The target was a bacterial BrnT family toxin.

Target sequence: MIDWADVRGFDWDEGNSRKSVDKHSVSQAEAEQVSFNQPLLVVADPKHSALDPRYHALGITDDGRRLHVSFTLRAANTLIRVISARDMHRKERAIHDQTSESQT

Starting minibinder: QTAEEFYEEAMEVVSPNARSFFEGLPEEEMKELLDALDEAMRKGVPKSELLFLFYVNFGDGEFESEAAFMKTFRGVVKTIKEMAQ

Here is the predicted structure of the unmutated complex.
């Protein structure tokens, strides 16, 4: 489980700065907004987590764009490093819609 | 909802390749999964988090072998148990 109280920002550099914009038309700002809006669904991905932990988020931007964001944590779990951000697929939207229903 | 009912729903978000490995699971591994799911649901872990966990780990993958599947399966069971804590 991620302790969100420890997260202080995002880790952007040349290796990840343009990837989601160039491939999926998702800006850095949009990817970051997912972390601040509800409903937000986050799970760990143990397939890739032995030495390089990976997490997946389903969330929304300020304008309501529905995104899937994959990320890892850096700097002793204080920085979110976005690996990719893209629009949700149909099944992801269906799962995310259940998050809204189950949070009452 | 029972763990068995959730499991059937989860099989709708996993790939056909992964589903075939789930269908071949030994009884003791299936029991461990169902017990973990039952405990997580009893502890209030949202169904959507459990479904997304299955989707992320099994929804798009093509496992090359039973050993590869079992490595991911054990990681998922461990994650479910951690979510229930």
């Amino acid at each position: 489980m991620i302790d969100w109280a420890d997260v202080r920002g995002f880790d952007w550099d040349e290796g990840n700065s343009r990837k989601s914009v160039d491939k999926h038309s998702v800006s850095q700002a949009e990817a970051e907004q997912v972390s601040f809006n509800q409903p937000l669904l986050v799970v760990a991905d143990p397939k890739h987590s032995a030495l390089d932990p990976r997490y997946h988020a389903l969330g929304i931007t300020d304008d309501g764009r529905r995104l899937h964001v994959s990320f890892t944590l850096r700097a002793a779990n204080t920085l979110i490093r976005v690996i990719s951000a893209r629009d949700m697929h149909r099944k992801e939207r269906a799962i995310h819609d259940q998050t809204s229903e189950s949070q009452t | 909802q029972t763990a068995e009912e959730f499991y059937e729903e989860a099989m709708e978000v996993v790939s056909p390749n992964a589903r075939s490995f789930f269908e071949g699971l030994p009884e003791e591994e299936m029991k461990e999964l169902l017990d973990a799911l039952d405990e997580a649901m009893r502890k209030g872990v949202p169904k959507s988090e459990l479904l997304f966990l299955f989707y992320v780990n099994f929804g798009d993958g093509e496992f090359e072998s039973e050993a590869a599947f079992m490595k991911t399966f054990r990681g998922v069971v461990k994650t479910i148990k951690e979510m229930a804590q």

All structures and binding changes here were computed, and none was measured in the lab.

## Candidate 1: L51H and V56A

Following L51H and V56A, the complex was predicted to be far less stable. Both sat in binder helix 4, where L51 had grazed target I95 and Q98, and V56 had rested against target V43, D45 and H56. The mutant could not be placed reliably. A more polar residue at 51 and a smaller one at 56 may both have cost hydrophobic contact. The start remained the working design.

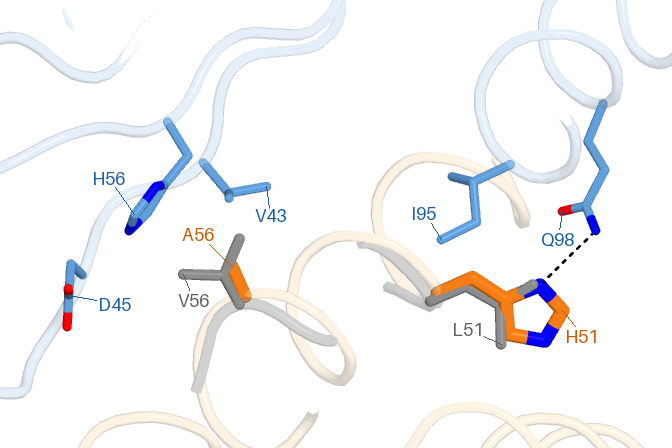
V56A and L51H near target V43, D45, H56, I95 and Q98, with old side chains gray, new ones orange and target residues blue. These views use one predicted model apiece and draw its polar contacts as dashes; the text counts only contacts that most of the models share.

## Candidate 2: E12I, L53M and Y55F

With E12I, L53M and Y55F present, the binder's predicted hold loosened sharply, leaving no dependable docked structure. E12, in helix 1, had made a backbone hydrogen bond with target K91, and L53 had touched target V43. Y55 had lain along target K91, E92 and I95 and hydrogen bonded to E92. Phenylalanine lacks the hydroxyl for that bond, a plausible cost, though not one tested alone.

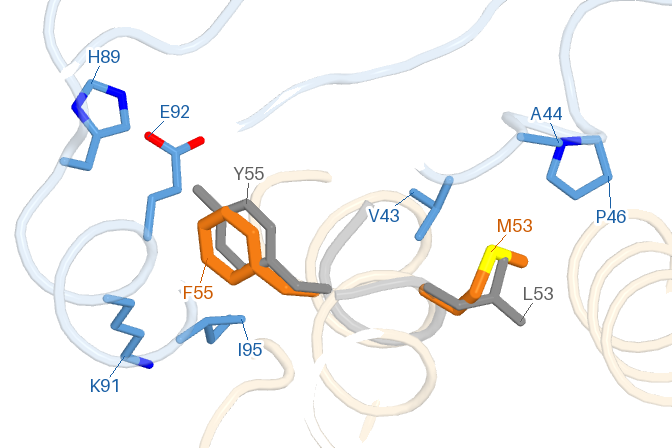
Y55F and L53M beside target V43, K91, E92 and I95.

## Candidate 3: V56D and N57K

When V56D and N57K were made, modelled binding was poorer. D56 kept contact with target V43 and hydrogen bonded to target H56, but lost valine's contact with target D45 and its backbone bond to target K47. K57 touched target P46, as asparagine had. Binder E49, L53 and T72 also lost contacts. Partly burying a carboxylate may have cost more than the new bond returned.

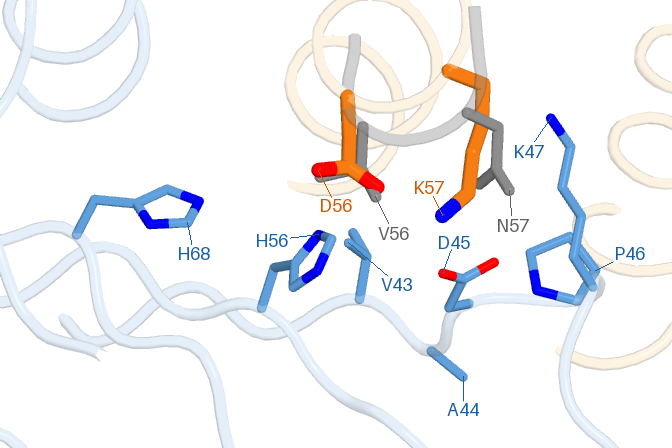
V56D and N57K among target V43, D45, P46, K47 and H56.

## Candidate 4: F63E and G75F

The F63E and G75F changes seemed to do little to predicted binding. Binder loop position 63 had no consistent target contact with either residue. In helix 5, F75 settled against target P46, which glycine had only brushed. Binder V13 also reached target I95, while V56 and T72 lost their links to target K47, so gains and losses may have cancelled. Neither mutation was kept.

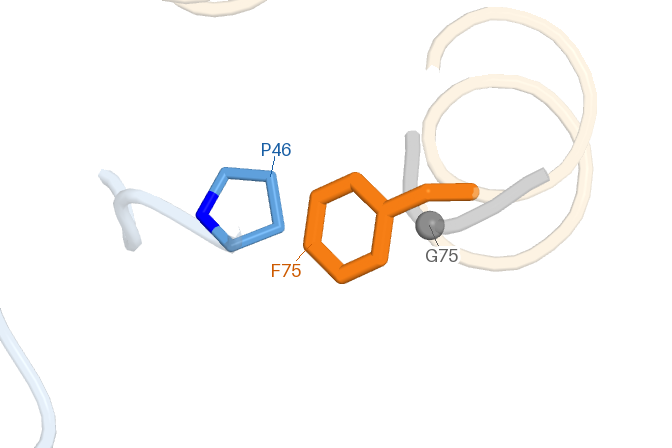
G75F next to target P46.

## Candidate 5: K47Q and F52Y

K47Q and F52Y in the binder were expected to lower affinity. Binder K47 had been marginally in touch with target Q98, and glutamine made no lasting contact. F52 had occupied a largely hydrophobic patch formed by target L41, V43, H56, A57, L58 and H68. Tyrosine lost A57 and H68 and picked up I95, suggesting that the added hydroxyl shifted the ring to a less suitable position.

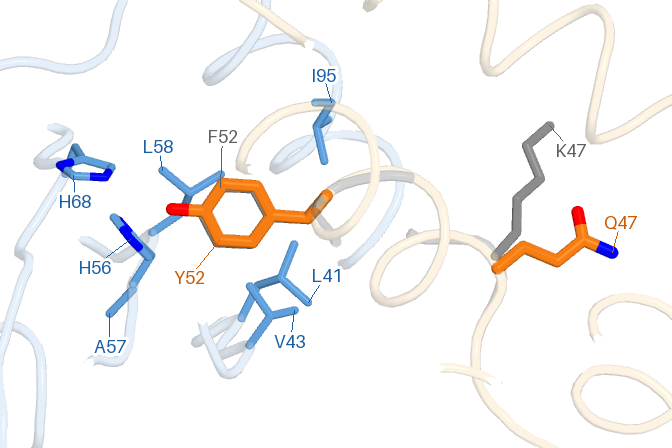
F52Y and K47Q, with target L41, V43, H56, A57, L58, H68 and I95.

## Candidate 6: S48D and F52S

Following S48D and F52S, the modelled complex was much less stable, and its arrangement was uncertain. Binder S48 had nestled against target Q98 and T99, hydrogen bonding to T99. Aspartate brought a charge to that close contact, while serine at 52 was far too small to cover the patch around target L41, V43 and L58. Either could have contributed.

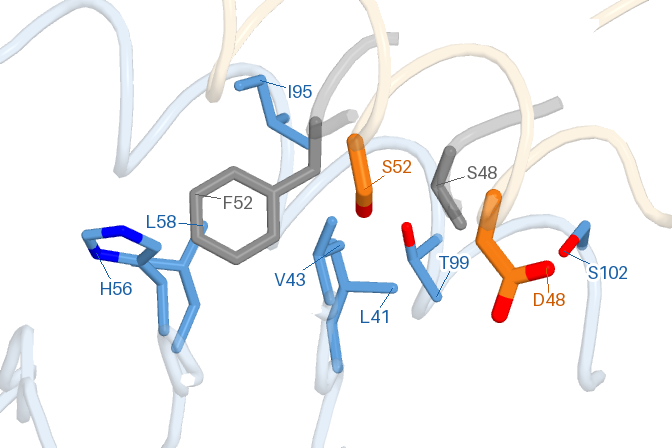
F52S and S48D near target L41, V43, L58 and T99.

## Candidate 7: V56T and N57Q

Once V56T and N57Q were present, the computed hold on the target tightened. T56, similar in shape to valine, retained only the contact with target H56. Q57 still touched target P46 but added hydrogen bonds to target D45 and K47. Its extra methylene probably let the amide, which both donates and accepts hydrogen bonds, reach further along that loop. The pair was kept, and this became the working design.

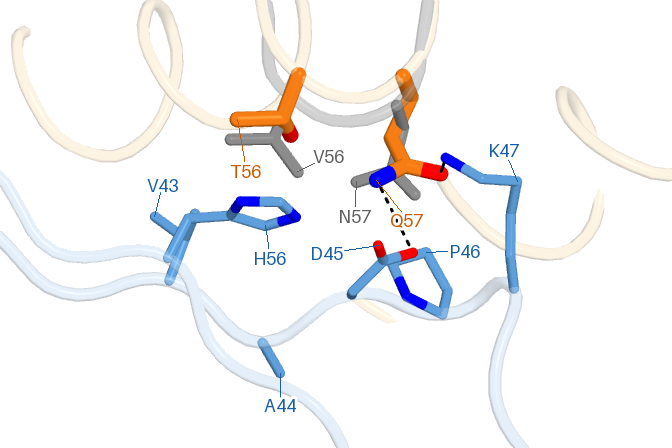
V56T and N57Q beside target D45, P46, K47 and H56.

## Candidate 8: E12Q, V13K and F52N

With E12Q, V13K and F52N made, binding was predicted to be far poorer, and no trustworthy binding mode emerged. Binder E12 and V13 had only skimmed target K91, and the mutations made that stretch more positive beside a lysine. Asparagine at 52 also put a small polar group where a ring had covered target L41, V43 and L58, echoing the serine in candidate 6.

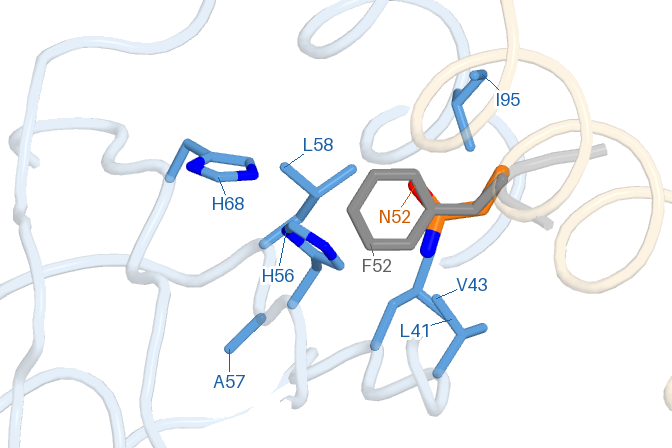
F52N at the target patch containing L41, V43, H56 and L58.

## Candidate 9: E49W and V76I

The E49W and V76I changes seemed to hurt predicted binding badly. Binder E49 had leaned on target L41, and tryptophan touched both L41 and V42, while binder S48 lost its own contact with L41. Position 76, in helix 5, stayed at the fringe of target P46. The bulky indole may have displaced its neighbor, but these small shifts did not explain so large a drop.

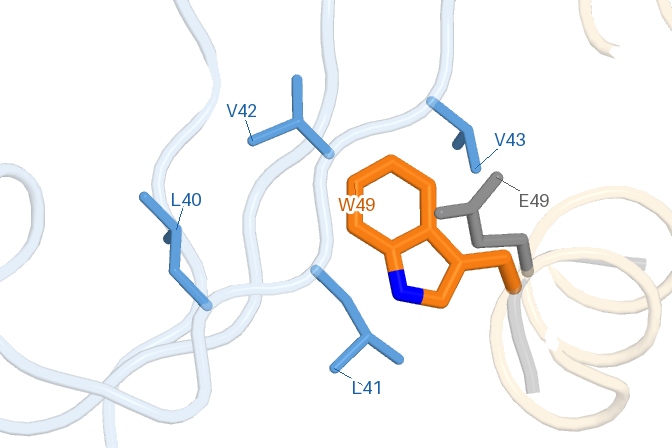
E49W alongside target L41 and V42.

## Candidate 10: S48P and D60E

S48P and D60E in the binder were expected to raise affinity. P48 gave up serine's hydrogen bond to target T99 but fitted against target L41, Q98 and T99. Proline offers a compact nonpolar surface and is often tolerated early in a helix. In the loop after helix 4, D60 had lacked a regular partner, whereas the longer E60 hydrogen bonded to target H89, despite lying near the like-charged target E92. Binder Y55 lost its bond to E92. Both mutations joined the working design.

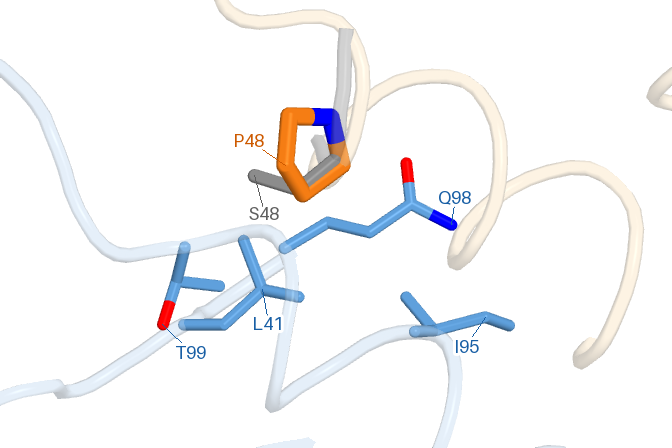
S48P against target L41, I95, Q98 and T99.

## Candidate 11: E49K and E60S

Following E49K and E60S, the complex was predicted to be about equally stable. K49 touched target L41 and V43, presumably through its aliphatic stem, although binder P48 lost L41. S60 gave up the bond to target H89 but also removed the charge near target E92, and binder Y55 regained its bond to E92. These trades may have balanced, and the working design stayed unchanged.

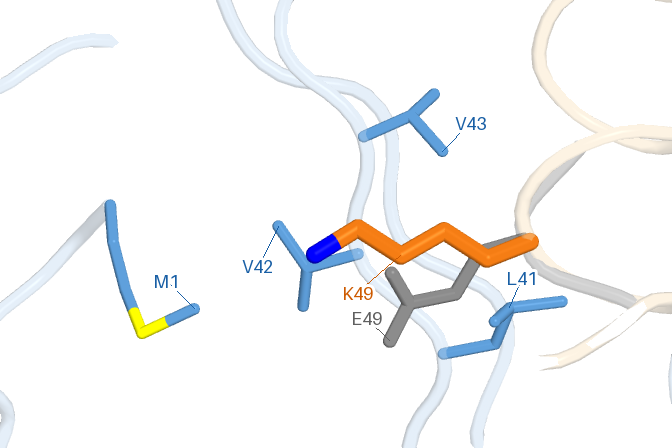
E49K near target L41, V42 and V43.

## Candidate 12: K47R, F52Y and Q57L

With K47R, F52Y and Q57L present, the modelled hold loosened greatly. Binder K47 had been hydrogen bonding to target Q98, and arginine did not keep that bond. Y52 again lost target A57 and H68. L57 lay against target P46 and K47, but its hydrocarbon side chain could not replace glutamine's bonds to target D45 and K47. The damage may have accumulated across all three sites.

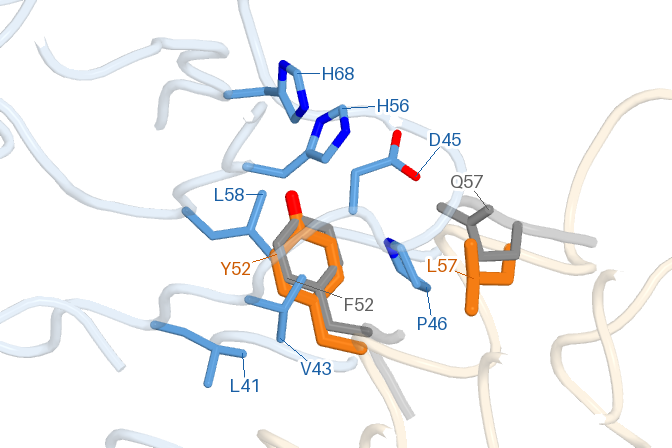
F52Y and Q57L, with target L41, V43, D45, P46, L58 and H68.

## Candidate 13: E9R and F52M

When E9R and F52M were made, predicted binding was poorer. Binder position 9, in helix 1, only grazed target Q98 with either residue. M52 kept target L41, V43 and L58 and added I95, but lost H56, A57 and H68. Methionine is hydrophobic but flexible, and may have been costlier to hold in place. The charge reversal at 9 could also have mattered.

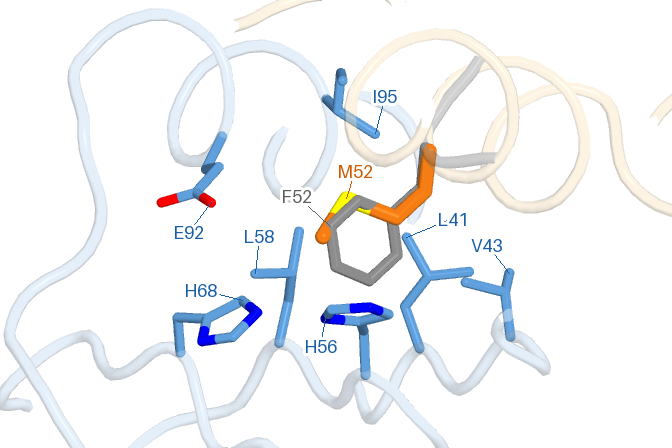
F52M among target L41, V43, H56, L58, H68 and I95.

## Candidate 14: K47S and L51I

The K47S and L51I changes seemed to hurt considerably in the prediction. Binder S47 lost lysine's hydrogen bond to target Q98. I51 touched target I95 just as leucine had, but isoleucine branches closer to the backbone and suits a helix less well. Binder P48 lost target L41, F52 lost target H68, and E12 lost its backbone bond to target K91, so the helices may have sat differently.

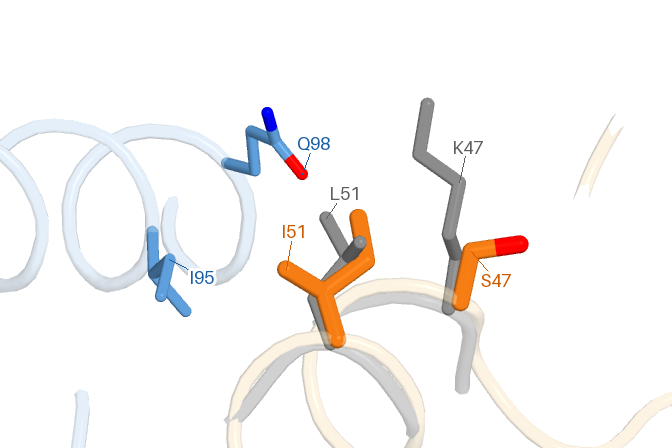
L51I and K47S beside target I95 and Q98.

## Candidate 15: L51Q, L53K and Q57V

L51Q, L53K and Q57V in the binder were expected to lower affinity steeply, and the binder found no convincing position on the target. L51 had covered target I95, L53 had met target P46, and Q57 had bonded to target D45 and K47. The mutations put polar groups at hydrophobic contacts and a hydrocarbon at a polar one, so each was a plausible mismatch.

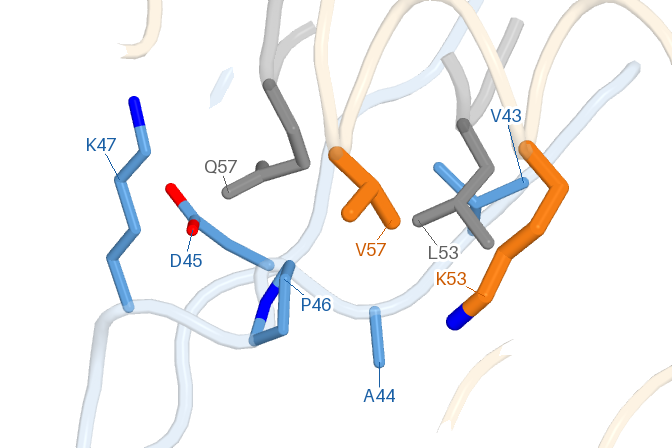
Q57V and L53K near target D45, P46 and K47.

## Candidate 16: E49F and Q57K

Following E49F and Q57K, the computed complex was far less stable. F49 touched only target L41, as glutamate had. K57 formed a salt bridge with target D45 but lost target P46 and K47, and binder F52, L53 and E60 also shed contacts. A lysine side chain cannot accept hydrogen bonds, so it may have suited this loop less well than an amide. The aromatic at 49 was also suspect, given candidate 9.

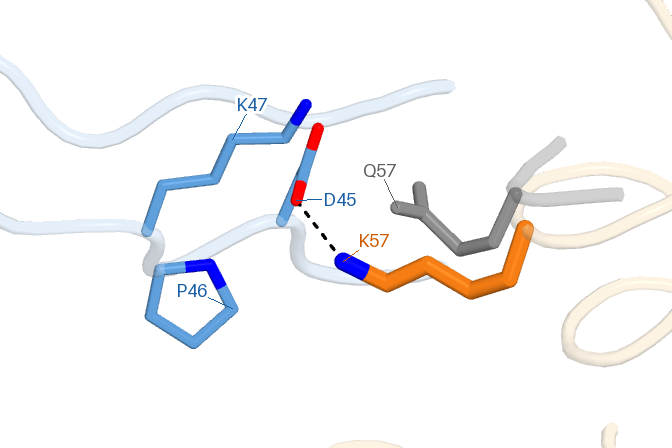
Q57K beside target D45, P46 and K47.

## Candidate 17: E9L and T56E

With E9L and T56E present, the binder's predicted hold loosened. L9 lost a faint contact with target Q98. E56 stayed against target H56 and hydrogen bonded to it and to target H68, but brought negative charge close to target E92. Binder L53 also lost target P46. As with aspartate in candidate 3, an acid at 56 may have paid more for its surroundings than it gained in bonds.

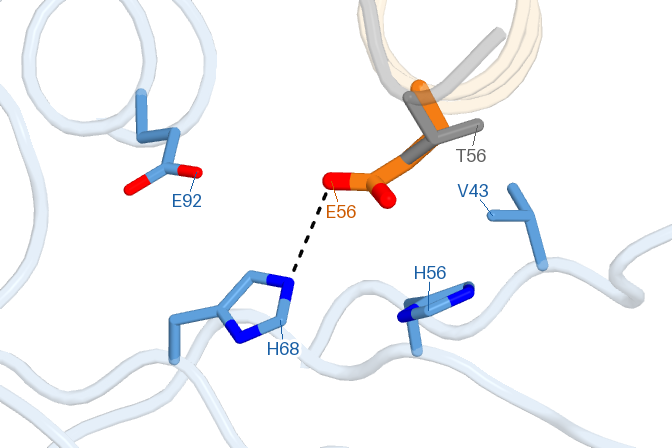
T56E with target V43, H56, H68 and E92.

## Candidate 18: F52L, T72N and K78R

When F52L, T72N and K78R were made, binding was predicted to be better. L52 kept the hydrophobic contacts with target L41, V43 and L58, while giving up H56, A57 and H68. In helix 5, N72 and R78 lightly brushed target K47 and P46, respectively, where their predecessors had no steady partners. Binder E9 gained a hydrogen bond to target Q98.

Methionine had made similar contacts at 52 in a candidate that fared worse, so contacts alone did not explain the gain. Leucine's compact, branched shape may have fitted better, but its effect was not isolated. All three mutations entered the working design.

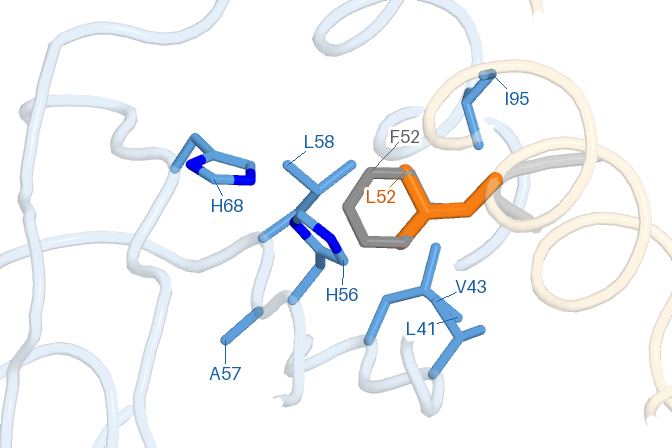
F52L against target L41, V43 and L58, with H56, A57 and H68 nearby.

## Candidate 19: E49K, Q57L and E60I

The E49K, Q57L and E60I changes seemed to hurt modelled binding severely. K49 kept glutamate's contacts with target L41 and V43. L57 again lost the bonds to target D45 and K47. E60 had by now formed a salt bridge with target R86 as well as its bond to target H89, and isoleucine made neither. Since candidate 11 had tolerated K49 and the loss of E60, Q57L was the likeliest cause, though E60 may have become more important since then.

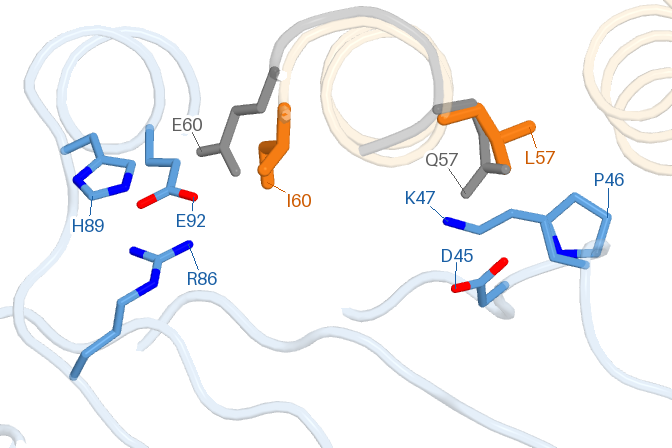
Q57L and E60I, with target D45, P46, K47, R86, H89 and E92.

## The final design and what the target wants

Candidate 18 was the best overall, carrying S48P, F52L, V56T, N57Q, D60E, T72N and K78R. Its interface was modelled with confidence, and it was predicted to bind far better than the start.

Final sequence: QTAEEFYEEAMEVVSPNARSFFEGLPEEEMKELLDALDEAMRKGVPKPELLLLFYTQFGEGEFESEAAFMKNFRGVVRTIKEMAQ

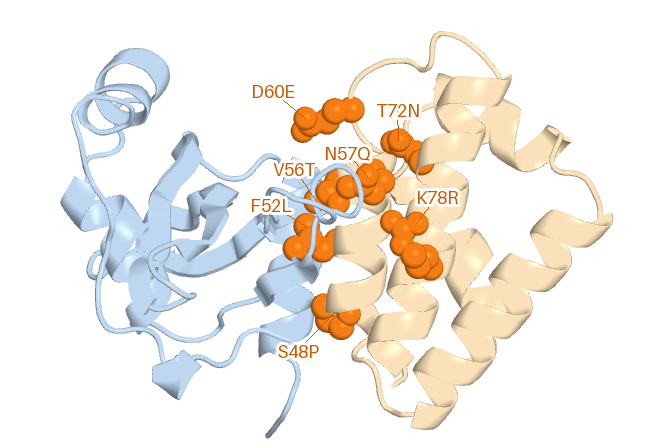
The final complex, with the target pale blue, the binder pale orange and side chains that differ from the start as orange spheres.

The predictions favored an interface carried by binder helix 4, with a hydrophobic center: leucine at 52 against target L41, V43 and L58, L51 and Y55 against target I95, L53 against target P46, and proline at 48 beside target L41, Q98 and T99. Position 56, next to target H56, did best with a small, branched, uncharged residue.

Around that center, they favored polar side chains with enough reach, especially glutamine at 57 for target D45 and K47. Glutamate at 60 paired with target R86 and H89, although an earlier design had tolerated serine there. Binder Y55 bonded to target H89, and E9 and E12 added links to target Q98 and K91.

The predictions disfavored candidates with small polar residues, tyrosine or methionine at 52, acids at 56, aromatics at 49, hydrophobic residues or lysine at 57, or replacements for binder K47 and L51. Every mutation came with others, so these preferences remained inferences from combinations.